The target is a bacterial DUF1508 domain-containing protein, or possibly one domain of it, with this sequence: MSWSYKIKSGTFWISPQSNGRYLLSINNQALGSYHSPQSAADDVYQCATGYDAWDNKGSCLEPTDLSEWNTHAR

The starting binder, an 80-residue minibinder, is our first parent sequence: SEAEAAAEAKAEAFRLYERARRLVERNGPEVLNSKYAGAFRRALRLAETDDSEYELTAEQYRTLIVRLRIFIDFLESLDQ

Structure prediction before any mutation:
Amino acid sequence: MSWSYKIKSGTFWISPQSNGRYLLSINNQALGSYHSPQSAADDVYQCATGYDAWDNKGSCLEPTDLSEWNTHAR
Amino acid sequence: SEAEAAAEAKAEAFRLYERARRLVERNGPEVLNSKYAGAFRRALRLAETDDSEYELTAEQYRTLIVRLRIFIDFLESLDQ
């Protein structure tokens, strides 16, 4: 299962990896590998992703958690 | 090896994070409204998170290092 969240500068993806971890990425830029998709989503909410256009926007109000992301069967 | 490179870059990033954290404490929380503060939040989240929960590449840590240095330079300019 994968998750996506669209923002003005691109689309965040949380995607399963073959090692059982989840990759957080945006616009084909890998940002980090996480044990759980919830942890990746938490960093997006905290504006702590390593993607400056998102992290420096001045507010961290959405998405609140993984339930606000679009889900994709895999 | 990538693992050795990532561990080295991680250690440097966290040294910069600790230096930045002390500067933030000295200058007050309003510096976190700066357009340079995203790297500090990233490092804070990684420092608060168990190592088993995440993995970054050496390249990802090196990007963090560069951005933390920019934040530190900004903070030190306020101390001037």

The site on the target spans strand residues (Arg21 and Ala30 to Tyr34), loop residues (including His35, Ser36 and Cys47 to Gly50) and helical residues (including Ser39, Asp43, Asp52, Asp55 and Asn56). Every change below is made in the binder. All structures and outcomes come from computer prediction, and none is a laboratory measurement.

Say we engineer Lys35→Pro into the binder: gain, loss, or no real change in predicted binding? A large loss. In the parent sequence, this loop residue hydrogen-bonds through its backbone to target Asn56. The variant cannot be placed reliably on the target, perhaps because proline restricts the loop's shape.

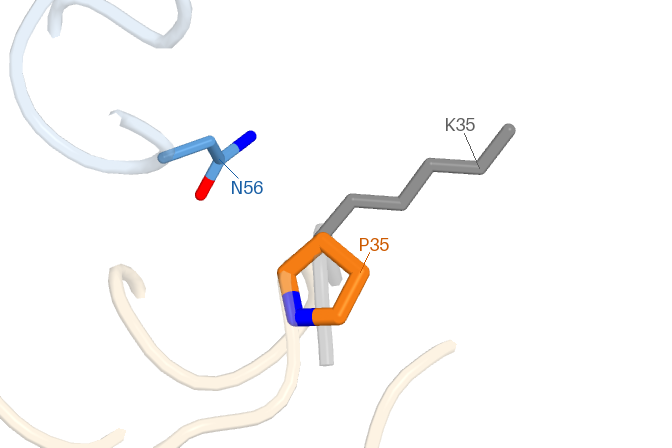
Lys35→Pro beside target Asn56, with the old side chain gray, the new one orange and target residues blue. Dashes in these pictures mark polar contacts in a single prediction; some don't hold up in repeat predictions, and the text doesn't count them.

What's the verdict on Leu44→Arg? Unfavorable, with much weaker predicted binding. Neither side chain at this helix 3 position makes steady contact with the target, yet binder Arg42 loses its salt bridge to target Asp43 amid other shifts. A charge in place of leucine may disturb the helix's seating.

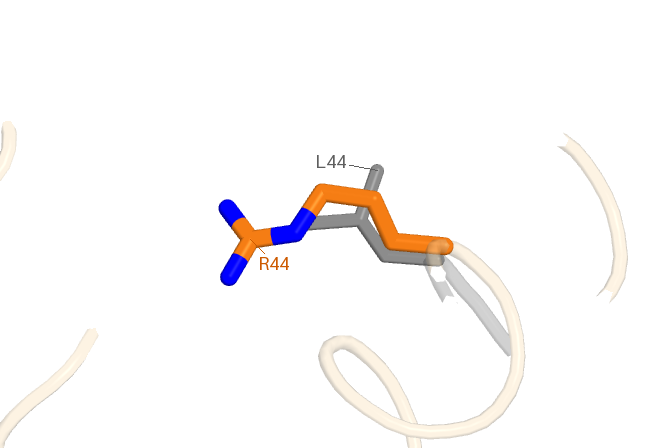
Leu44→Arg, with no target residue near enough to draw.

Does the variant with Lys35→Pro and Glu55→Ile show enhanced predicted affinity over the parent sequence? No, diminished. Pro35 only grazes target Asn56. In another binder loop, Ile55 keeps the backbone pairing with target Ser33 and rests against target Arg21, but cannot complement its charge. The salt bridge from binder Arg42 is also lost.

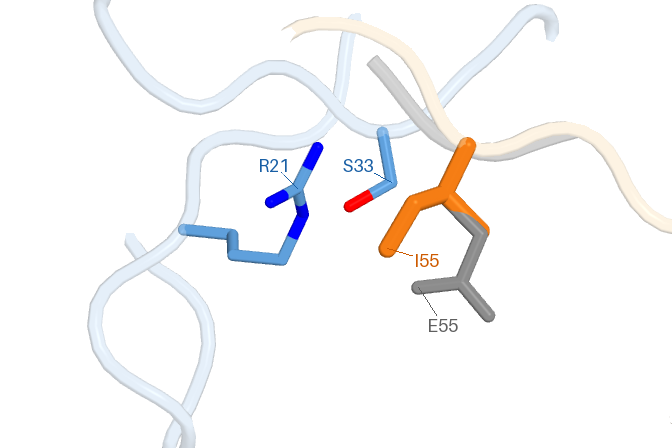
Glu55→Ile with target Arg21 and Ser33.

Do Lys35→His and Glu55→Ile make this a better binder? No, a worse one, by prediction. His35 hydrogen-bonds to the backbone of target Asn56, Ile55 sits as in the previous variant, and binder Arg42 again loses its salt bridge. The shared isoleucine is a suspect, though it is not tested alone.

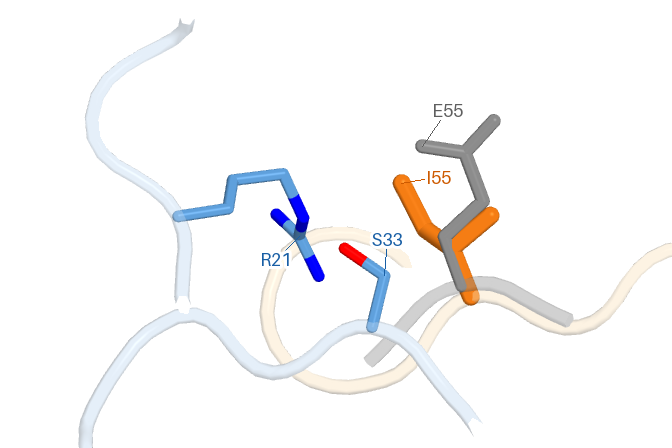
Glu55→Ile alongside target Arg21 and Ser33.

Do Lys35→Asn and Gly38→Asn leave predicted affinity intact? No, it drops sharply, and no dependable complex emerges. Both original binder residues meet target Asn56 through their backbones. Gly38, in helix 3, may allow a close approach that a side chain obstructs, but either change could be responsible.

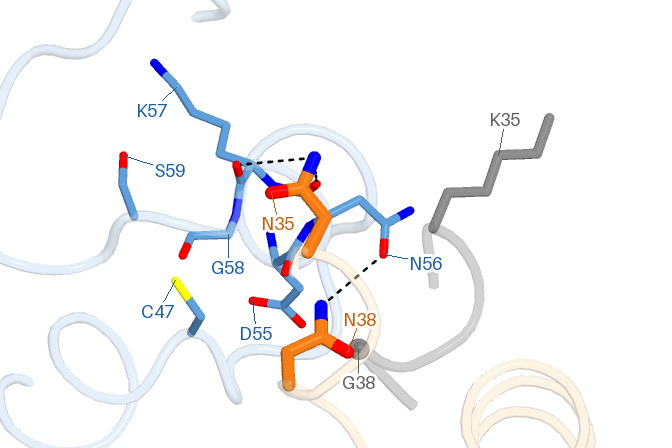
Gly38→Asn and Lys35→Asn with target Cys47 and Asp55 to Ser59.

Suppose we introduce Glu53→Tyr and Glu55→Pro: does modelled binding rise, fall or hold? It falls steeply, leaving the binder's position uncertain. These loop glutamates pair backbone to backbone with target His35 and Ser33, respectively, and Glu53 also hydrogen-bonds to target Ser36 and Ser39. Proline lacks an amide hydrogen for such pairing, and tyrosine may fit poorly between the serines.

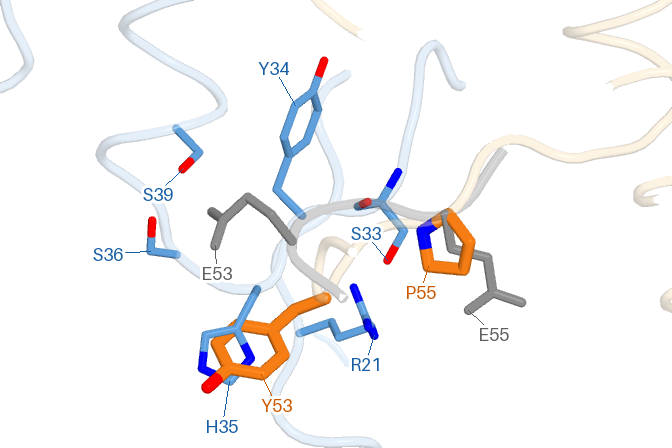
Glu53→Tyr and Glu55→Pro overlaid on the parent's pose, with target Arg21, Ser33 to Ser36, and Ser39.

What's the verdict on Arg45→His with Arg67→Met? Strongly unfavorable for predicted binding, with no trustworthy placement. Binder Arg45, in helix 3, forms a salt bridge with target Asp43, as does Arg67, in helix 4, with target Asp52. Mostly neutral histidine and uncharged methionine probably suit this acidic surface poorly.

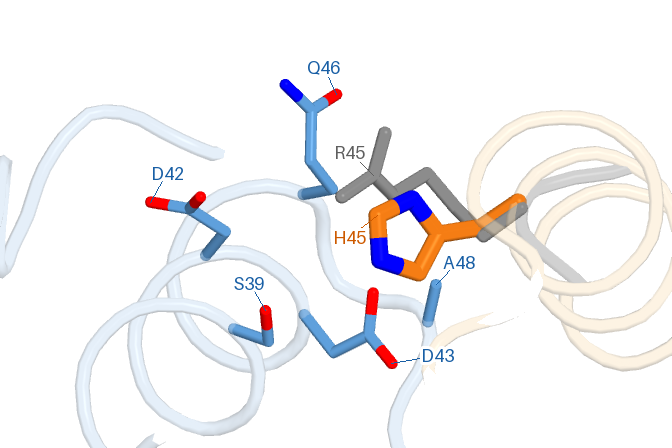
Arg45→His overlaid on the parent's pose, with target Ser39, Asp42, Asp43, Gln46 and Ala48.

Is affinity expected to be enhanced in the variant with Arg45→Lys and Glu53→Asp? No, greatly diminished, and the modelled complex is unreliable. Both changes keep the charge but shorten the side chain. Reach and geometry may therefore matter at target Asp43, at target Ser36 and Ser39, or at both places.

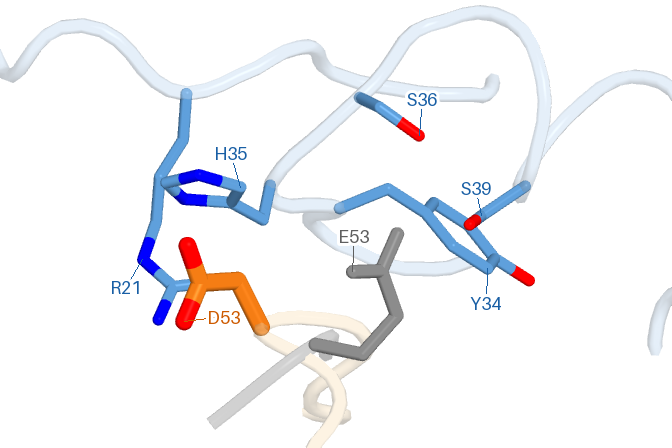
Glu53→Asp overlaid on the parent's pose, with target Arg21, Tyr34, His35, Ser36 and Ser39.

Does Arg42→Glu make for a better binder? No, a far worse one in prediction, with no settled position. From helix 3, Arg42 hydrogen-bonds to target Tyr34 and the backbones of Leu31, Ala48 and Thr49, and forms a salt bridge with Asp43. Glutamate cannot donate those bonds and would likely repel the aspartate.

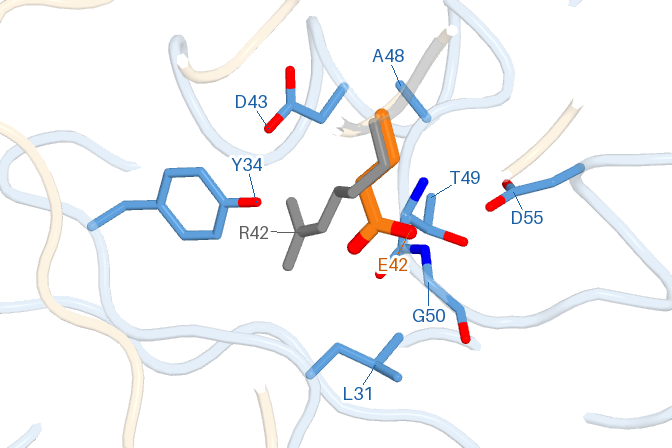
Arg42→Glu overlaid on the parent's pose, with target Leu31, Tyr34, Asp43, Ala48 to Gly50, and Asp55.

Does Glu53→Lys leave computed affinity intact? No, it falls a long way, and the binder cannot be docked with confidence. Glutamate can accept hydrogen bonds from target Ser36 and Ser39, whereas lysine's charged tip only donates, which plausibly explains the loss.

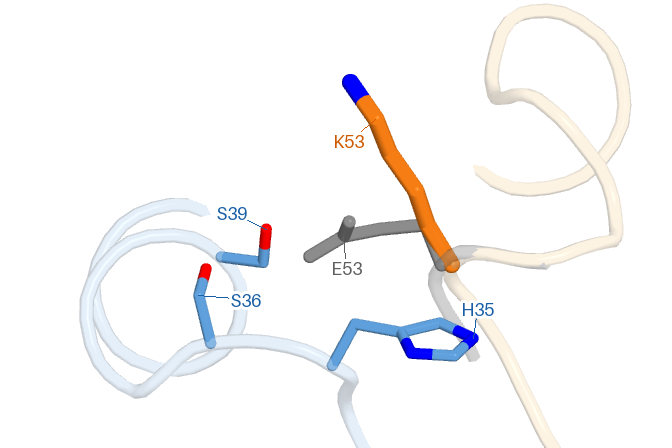
Glu53→Lys with target His35, Ser36 and Ser39.

Say we engineer in Tyr54→Ile and Thr63→Gln: gain, loss, or no real change in predicted binding? A large gain, and this variant becomes the parent sequence. In the loop, Ile54 lies against target Tyr34 as the tyrosine did. In helix 4, Gln63 brushes target Gln29, where threonine had no steady contact.

Binder Arg45 shifts from target Gln46 and Ala48 to nestle against Asp43 and bond to the Ser39 backbone, while binder Glu53 gains a backbone bond to target Arg21. The smaller isoleucine may let these neighbors settle closer, but neither change is tested separately.

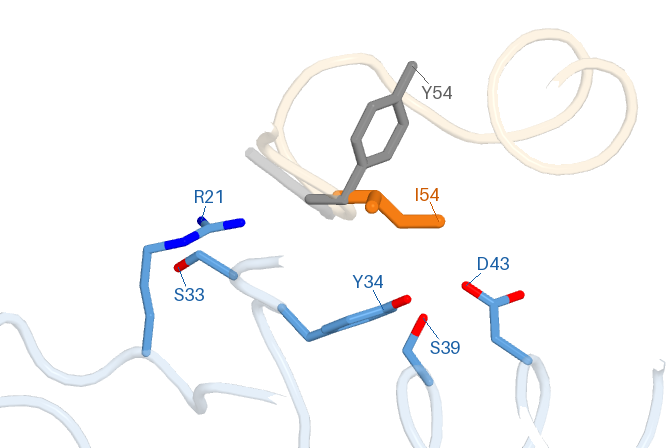
Tyr54→Ile with target Arg21, Ser33, Tyr34, Ser39 and Asp43.

What's the verdict on Glu8→Arg? Neutral, with predicted binding about the same. This helix 1 position has no steady target contact before or after, which probably explains why it tolerates a charge reversal. The change is not kept.

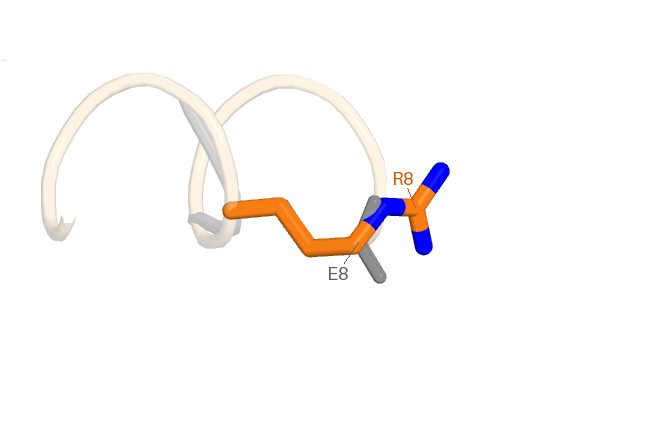
Glu8→Arg, with no target residue within drawing range.

Does the variant with Arg41→Lys and Arg67→Val show enhanced modelled affinity? No, diminished. From helix 3, Arg41 hydrogen-bonds to the backbones of target Gln46, Cys47 and Asp55; lysine keeps only the Asp55 bond and leans on Cys47. Val67 scarcely reaches target Asp52, so that salt bridge disappears, as does the one from binder Arg42. Either change could contribute.

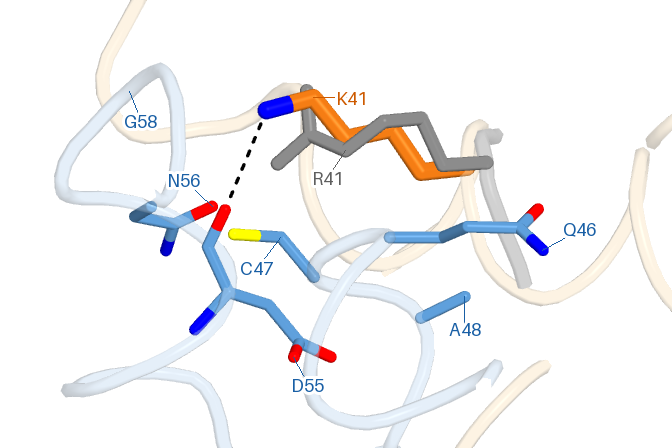
Arg41→Lys with target Gln46 to Ala48, Asp55, Asn56 and Gly58.

Do Arg42→Trp and Glu55→Trp improve the binder? No, it is predicted to be worse. Trp42 covers target Ala48, Thr49 and Gly50 but loses arginine's hydrogen bonds and salt bridge. Trp55 keeps the pairing with target Ser33 and contact with Arg21, but forfeits the salt bridge Glu55 makes to that arginine in the current parent sequence. Bulk seems a poor substitute for these polar links.

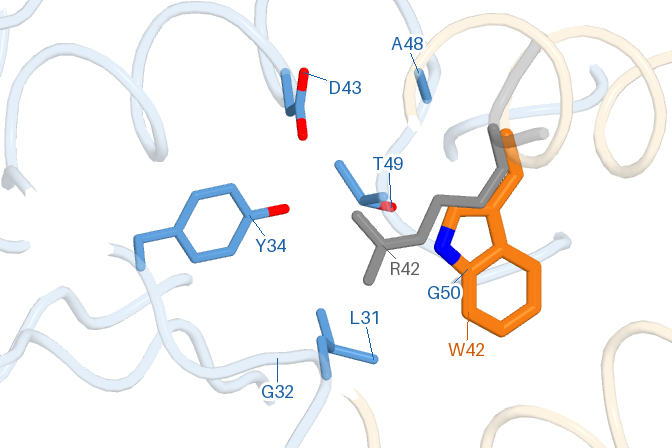
Arg42→Trp with target Leu31, Gly32, Tyr34, Asp43 and Ala48 to Gly50.

Do Arg41→Lys and Ile54→Asn leave predicted affinity intact? No, it drops heavily, and no credible arrangement emerges. Lysine offers the target backbone fewer donors than arginine, and polar asparagine replaces a hydrophobic contact with target Tyr34. The earlier Lys41 variant still docks, which casts suspicion on Asn54 without proving it responsible.

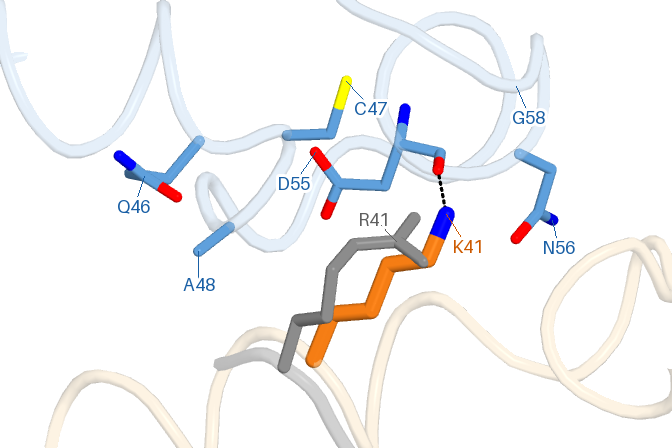
Arg41→Lys near target Gln46 to Ala48, Asp55, Asn56 and Gly58.

Suppose we make Leu56→Ile: gain, loss, or no real change in computed binding? A loss. Both side chains only skim target Leu31 and Gly32, but binder Glu53 loses its bond to target Ser36, and binder Glu55 its salt bridge to target Arg21. Branching nearer the backbone may reshape this loop.

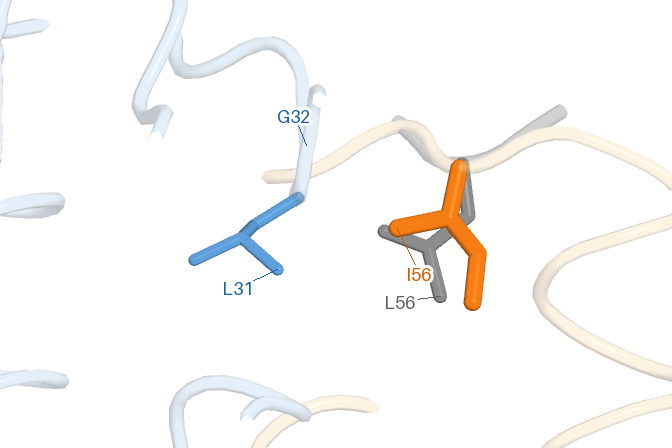
Leu56→Ile with target Leu31 and Gly32.

What's the verdict on Lys35→Pro in the current parent sequence? Favorable: predicted binding improves, and the change is kept. The backbone bond to target Asn56 persists, so contacts do not explain the gain. The same change is very harmful in the starting binder, suggesting that proline's rigidity helps only when the rest of the interface suits it.

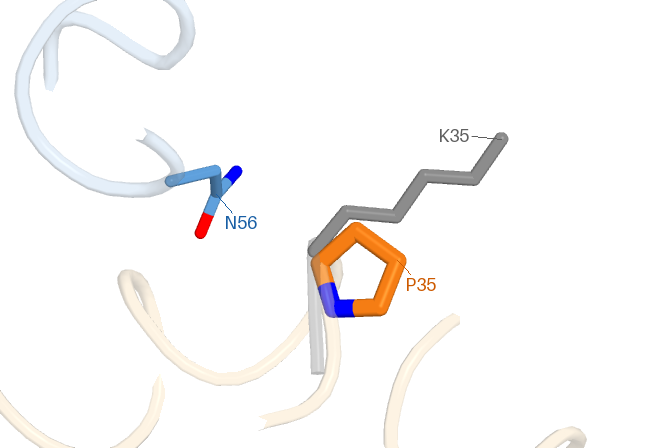
Lys35→Pro next to target Asn56.

The best design overall carries Lys35→Pro, Tyr54→Ile and Thr63→Gln, with a confidently modelled interface and far better predicted binding than the start: SEAEAAAEAKAEAFRLYERARRLVERNGPEVLNSPYAGAFRRALRLAETDDSEIELTAEQYRQLIVRLRIFIDFLESLDQ

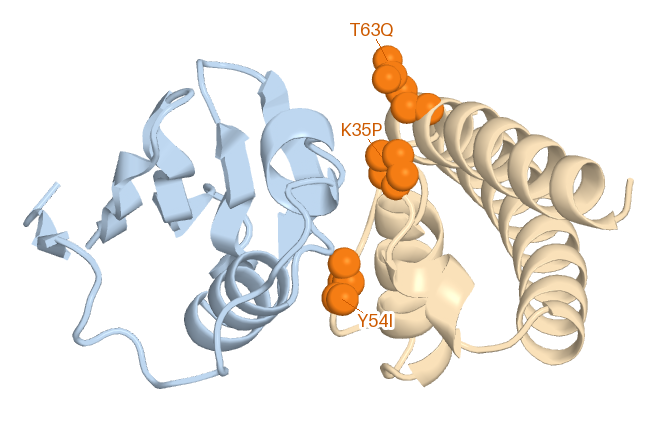
The final complex, with the target pale blue, the binder pale orange and the side chains that differ from the start as orange spheres.

For this target, the predictions favor arginines at binder positions 41, 42, 45 and 67, facing the target's backbone oxygens, Asp43 and Asp52. Arg42 has the most direct support, since the others are changed only in pairs. They also favor a binder loop that pairs with the backbones of target Ser33 and His35, with Glu53 meeting target Ser36 and Ser39, hydrophobic Ile54 against target Tyr34, Glu55 beside target Arg21, and Leu56 retained. Binder positions 35 and 38 meet target Asn56 through their backbones; keep Gly38, and use Pro35 in the company of Ile54 and Gln63.

The predictions argue against reversing the charge at binder positions 42 or 53, trading polar contacts for bulk, and putting arginine in place of Leu44. Even a change that preserves charge or size can weaken predicted binding, so judge each in the sequence that will carry it.